Design review of a minibinder against an Olsenella plasmid stabilization system protein

The target is a plasmid stabilization system protein from Olsenella: MPSTRGSHGMARLLFAEQFIDDAEAIYTPRLASRLERILRMVESFPLSGSSDLPDSIRRVHGDGTRKCSLPPFDLIYEYDEKDDAVTLMGIIPQRRMW

The starting binder was: MDKKIKNNYKSLLALYILKVKALKKRVKKAKSLDELLEIEEKMAFLNWLFTRMLEYAGDDDEEEKNEVLESVKDIYKEFQKFLKKYIKKRQ

In silico complex, binder last:
Amino acid sequence: MPSTRGSHGMARLLFAEQFIDDAEAIYTPRLASRLERILRMVESFPLSGSSDLPDSIRRVHGDGTRKCSLPPFDLIYEYDEKDDAVTLMGIIPQRRMW
Amino acid sequence: MDKKIKNNYKSLLALYILKVKALKKRVKKAKSLDELLEIEEKMAFLNWLFTRMLEYAGDDDEEEKNEVLESVKDIYKEFQKFLKKYIKKRQ
Repeated sequence: MPSTRGSHGMARLLFAEQFIDDAEAIYTPRLASRLERILRMVESFPLSGSSDLPDSIRRVHGDGTRKCSLPPFDLIYEYDEKDDAVTLMGIIPQRRMW
Repeated sequence: MDKKIKNNYKSLLALYILKVKALKKRVKKAKSLDELLEIEEKMAFLNWLFTRMLEYAGDDDEEEKNEVLESVKDIYKEFQKFLKKYIKKRQ
């Protein structure tokens, strides 16, 4: 249970330029509300995202990398426990393009 | 691989200004009302996104945050005035 982490407050959110570009490229009004919900979730519960990621992504982004579902995409973030910081890294298609 | 992180209010504002400038160029080149309306939608999303990122930037400087948020709001209002002139020409 992540109860002890949630009792201190919320993680700092950081935004990679790639994430900003991805979000701009795939925008819809529906995406905006879903993004906001994910941002609030990872801010409060940084470990709630899935660590089940392809090796190609894990190799590039490192061990703290997690994903949240944003159909038809996945939002990729990193959580640094030492700094209690979540970095939004990018948004990629769930199909992976294979 | 490039992890350029935008994590302070000035960096986010600078990027917002750059992206708005690009949209202004697209407005000037637009050839139809449909294209102008698409640009309006894109600008609205950009404004929403940067407003959210500024709220989540995690900085304790509330004065700087509010100044930058007001700048984003002012830039959006000026863009809407600019865009309105071009939409009016097409109606």

All structures and effects described here are computed predictions, with no experimental confirmation.

The first mutant combined K3→R, I5→L, K19→Y and W48→F. Binder K3 formed a salt bridge with target E78 and touched M89, I5 grazed the strand around L14, K19 paired with D21 and E24, and W48 rested on A32 and L35. With these substitutions, predicted binding appeared greatly diminished. No reliable pose emerged, and the loss could not be assigned to any one change.

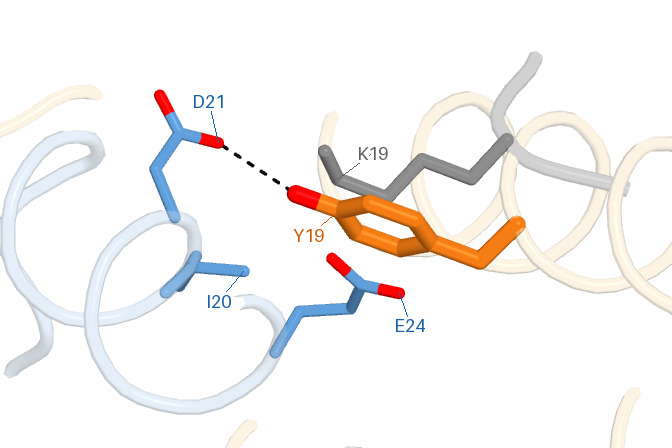
K19→Y beside target I20, D21 and E24, with the old side chain gray, the new one orange and target residues blue. Here and below, any dashes link polar atoms that lie close in one sampled model; only those that persist from model to model count as bonds in the text.

K19→R altered only the first-helix lysine that paired with target D21 and E24. The predicted verdict was reduced binding. Arginine kept both salt bridges, and binder N7 gained a hydrogen bond to target F15's backbone, but binder L15 left target I20. The bulkier charged group may have disturbed nearby packing.

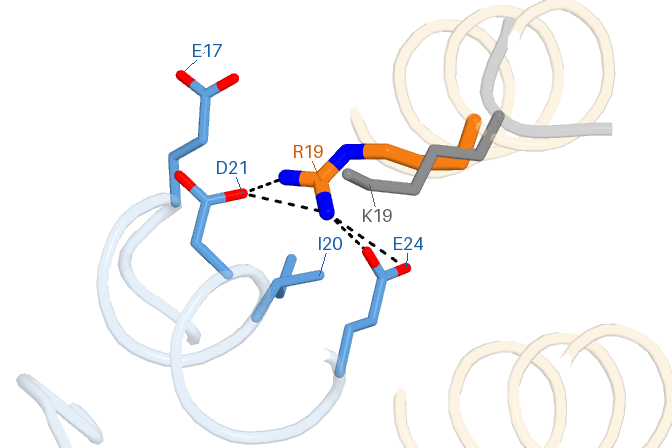
K19→R with target E17, I20, D21 and E24.

K4→D, K6→W, E41→M and L49→Q came together. The binder's two loop lysines made backbone hydrogen bonds with target E17 and F15 respectively, E41 brushed Y27, and L49 lay against A23. Swapped into the parent, the set severely impaired modelled binding. The complex had no dependable pose, though an aspartate near acidic E17 and a polar replacement for L49 were plausible liabilities.

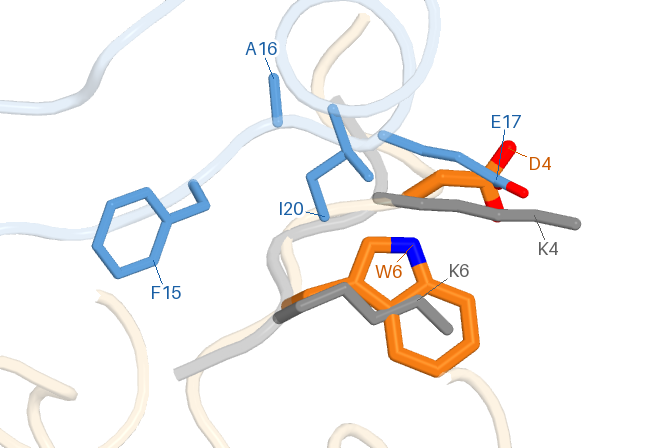
K6→W and K4→D with target F15, A16, E17 and I20.

L23→Y changed a first-helix residue that had no consistent contact with the target. Should the binder carry it, the model indicated, affinity would rise. Tyrosine packed against target E24 and hydrogen-bonded to it, probably because it offered both the reach and the hydroxyl that leucine lacked. This mutant became the parent.

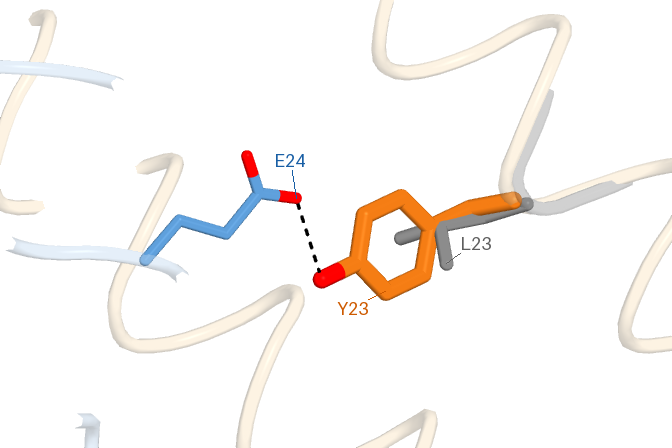
L23→Y with target E24.

Y56→K replaced a second-helix ring that covered target L13, F15, L39 and E43. In its presence, predicted binding appeared weaker. Lysine kept L13 and formed a salt bridge with E43, but gave up F15 and L39. The charge pair apparently could not repay the lost hydrophobic coverage.

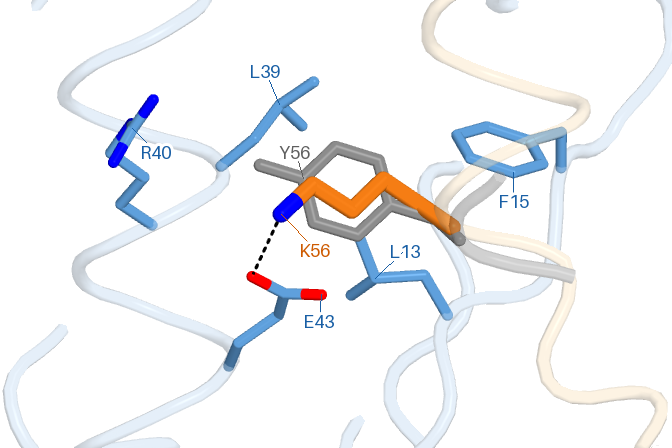
Y56→K with target L13, F15, L39, R40 and E43.

The next mutant carried K4→L, K6→N, F45→I and F50→Y. Binder K4 bonded through its backbone to target E17, K6 now only skimmed F15, F45 sat among A23, Y27, L31 and A32, and F50 touched I20. The computed verdict was sharply reduced binding. Both loop positions made backbone bonds and Y50 retained I20, but I45 kept only Y27, and binder Y56 lost target L39. The shrunken contact at 45 was a likely contributor, although it was not isolated.

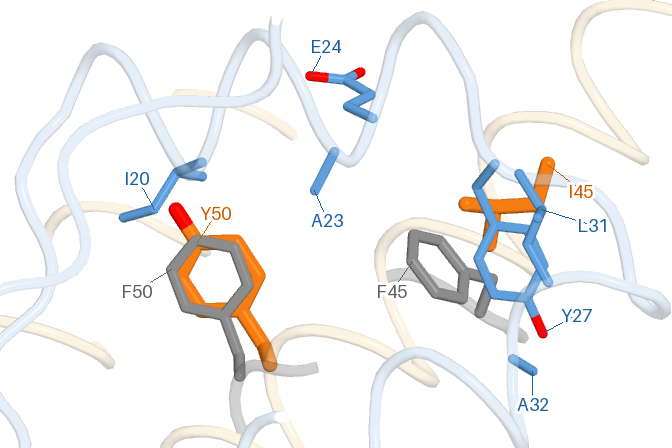
F45→I and F50→Y with target I20, A23, E24, Y27, L31 and A32.

W48→F was then tried alone, where the binder's tryptophan lay across target A32, L35 and E36. Placed in the parent, it badly impaired predicted binding. Phenylalanine held only E36, suggesting that the larger indole was needed to span the nonpolar face of this helix. The same substitution may have contributed to the first mutant's result.

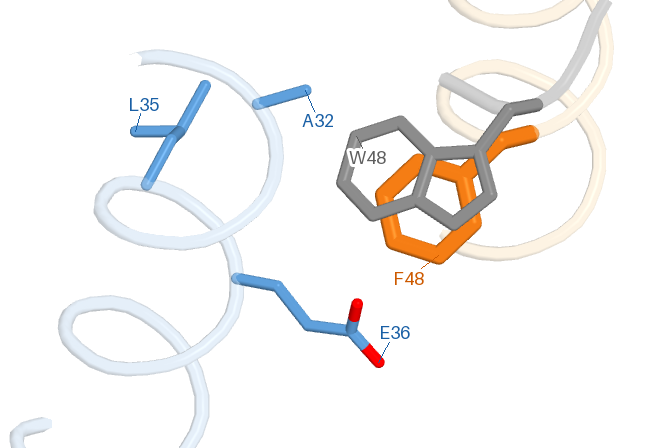
W48→F with target A32, L35 and E36.

K6→L replaced the loop lysine that only skimmed target F15. With leucine there, affinity was expected to rise. L6 made a backbone hydrogen bond with F15 and packed on E17 and I20, while binder F45 gained target L35 and L49 gained I20, though N7 lost L14. A compact nonpolar side chain probably seated the loop better against the target's strand. The substitution was carried forward.

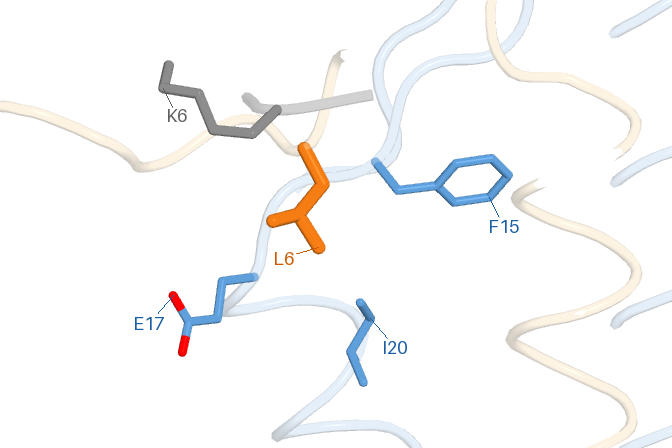
K6→L with target F15, E17 and I20.

K3→S, K4→L, L6→S and Y56→Q followed as a group. Binder K3 touched target M89, K4 and L6 supplied the loop's backbone bonds, and Y56 covered L13, F15 and E43. In their presence, modelled binding appeared much diminished. S3 lost steady contact, both backbone bonds disappeared, Q56 kept only L13, and binder F45 slipped off target L31. Loop and helix seemed to loosen together, leaving individual effects unresolved.

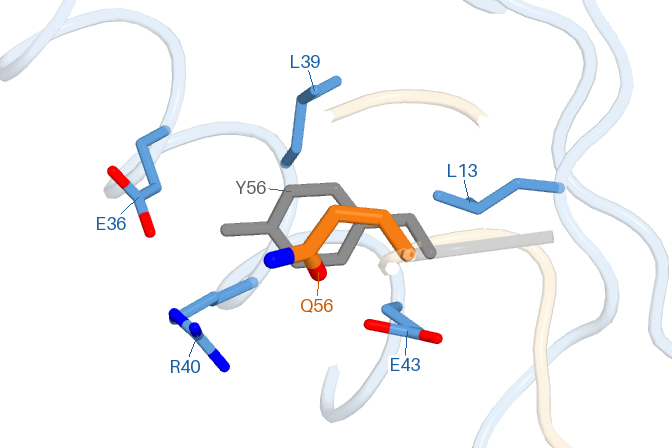
Y56→Q, with the old binder laid onto the new pose, beside target L13, E36, L39, R40 and E43.

F50→M changed a second-helix residue whose one clear partner was target I20. The predicted verdict was heavily reduced binding. Methionine made no lasting contact, and binder F45 again lost target L31. The rigid ring may have both covered I20 and braced the helix, roles a flexible chain would fill poorly.

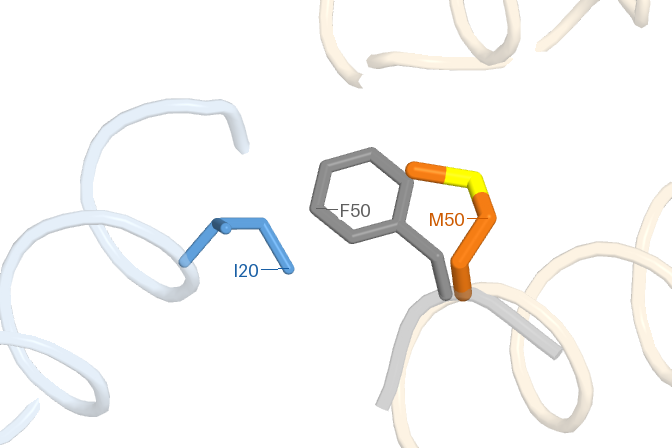
F50→M with target I20.

K42→F replaced a second-helix lysine lying against target Y27. Introduced into the parent, it impaired computed binding. Phenylalanine still packed on Y27, but binder F45 lost target L35. The added ring perhaps shifted its neighbor one helical turn away without offering anything in return.

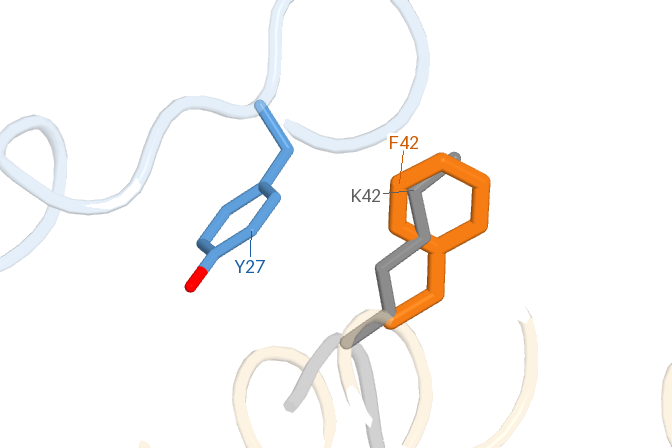
K42→F with target Y27.

A57→M enlarged a second-helix residue that just reached target L13. Should the binder carry it, predicted affinity would increase. Methionine only brushed R12, L13 and L14, but neighboring binder Y56 gained a backbone hydrogen bond with L13. The benefit may therefore have come indirectly, through a better fit of the helix against the strand. This became the new parent.

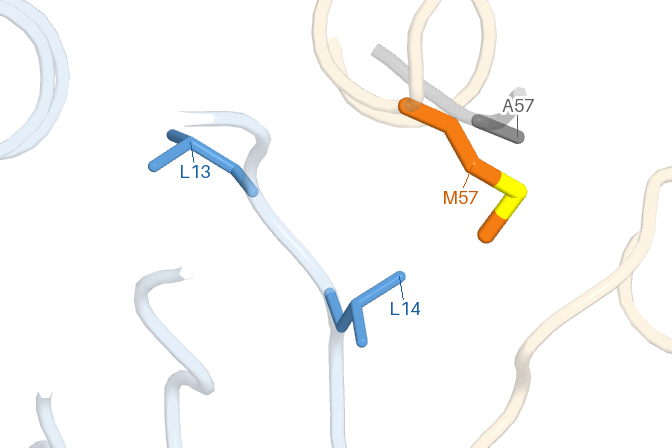
A57→M with target L13 and L14.

N7→T, L15→F, R52→E and F79→Y were introduced together. Binder N7 grazed target L14, L15 packed on E17, R52 formed a salt bridge with E36, and F79, in the third helix, had no regular target contact. With all four present, predicted binding appeared enhanced. The binder's new F15 reached both E17 and I20, and K4 and L6 packed on E17, while T7 and Y79 added no contacts. Better packing may have outweighed placing E52 near the like-charged E36, but no substitution could be credited alone. All four were kept.

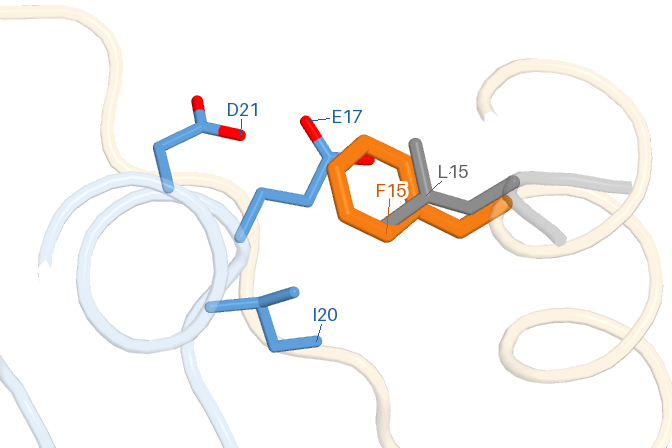
Binder L15→F with target E17, I20 and D21.

K3→R changed the loop lysine now resting on target H61 and M89. The computed verdict was essentially unchanged binding. Arginine made no steady contact, suggesting that the lysine's packing was worth little. The parent was retained.

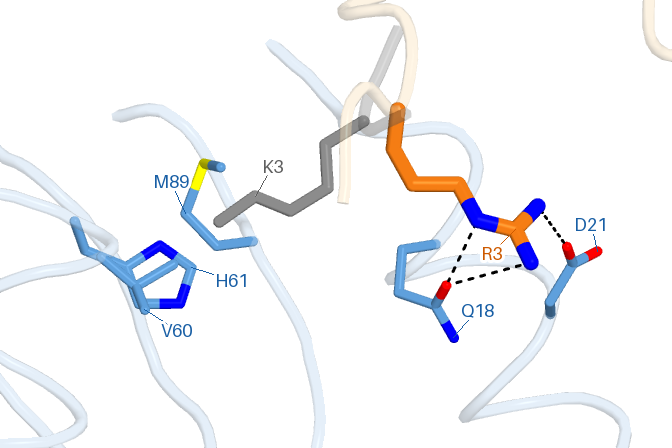
K3→R with target Q18, D21, V60, H61 and M89.

F45→L altered the binder ring nestled among target A23, Y27, L31, A32 and L35. Swapped into the parent, it greatly impaired predicted binding. Leucine touched only P29. Binder W48 picked up target Y27, but E41 and K42 lost it, and L49 lost I20. As with isoleucine earlier, a smaller aliphatic side chain seemed unable to fill the site, and the helix apparently shifted.

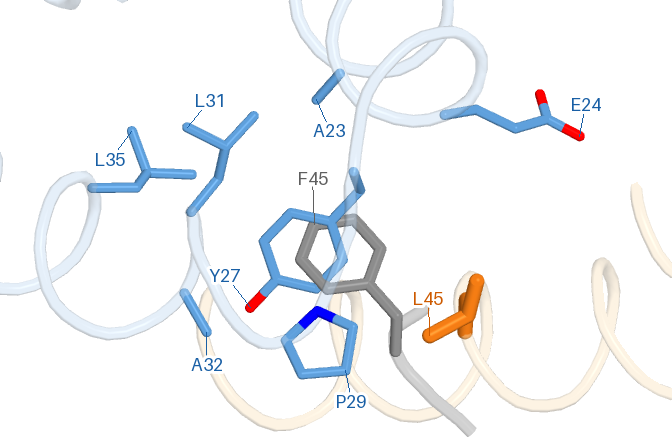
F45→L with target A23, E24, Y27, P29, L31, A32 and L35.

K3→N put a shorter, neutral residue in place of the lysine on target H61 and M89. With it, affinity was expected to hold about steady. Asparagine touched Q18 instead, again suggesting a tolerant position, and the parent stayed.

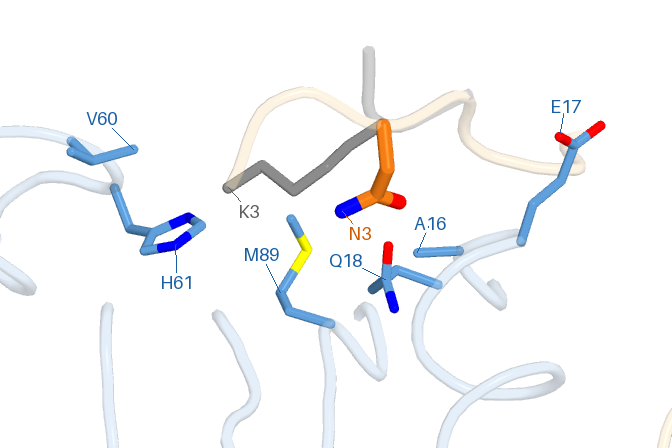
K3→N with target A16, E17, Q18, V60, H61 and M89.

The best design carried K6→L, N7→T, L15→F, L23→Y, R52→E, A57→M and F79→Y. It had a confidently modelled interface and far better predicted binding than the start. Its sequence was: MDKKILTNYKSLLAFYILKVKAYKKRVKKAKSLDELLEIEEKMAFLNWLFTEMLEYMGDDDEEEKNEVLESVKDIYKEYQKFLKKYIKKRQ

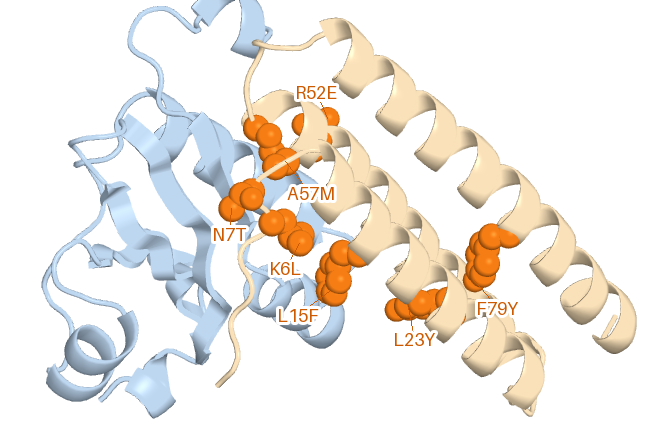
The final complex, with the target pale blue, the binder pale orange and side chains that differ from the start as orange spheres.

For this target, the predictions favored large aromatic side chains on the binder's second helix: F45 between target A23, Y27, L31, A32 and L35, W48 over A32 and E36, F50 on I20, and Y56 across L13, F15 and L39. They also favored leucine at binder 6, in a loop making backbone bonds to target F15 and E17, and methionine at 57 beside the strand. The target's acidic D21 and E24 were best met by lysine at binder 19, with tyrosine at 23 adding a hydrogen bond to E24. Binder position 3 was permissive, while phenylalanine at 15 and glutamate at 52 were supported only as part of a group. The changes to avoid were shrinking the second helix's aromatics, trading their coverage for a salt bridge, and adding bulk at 19 or 42, where the existing lysines fared better.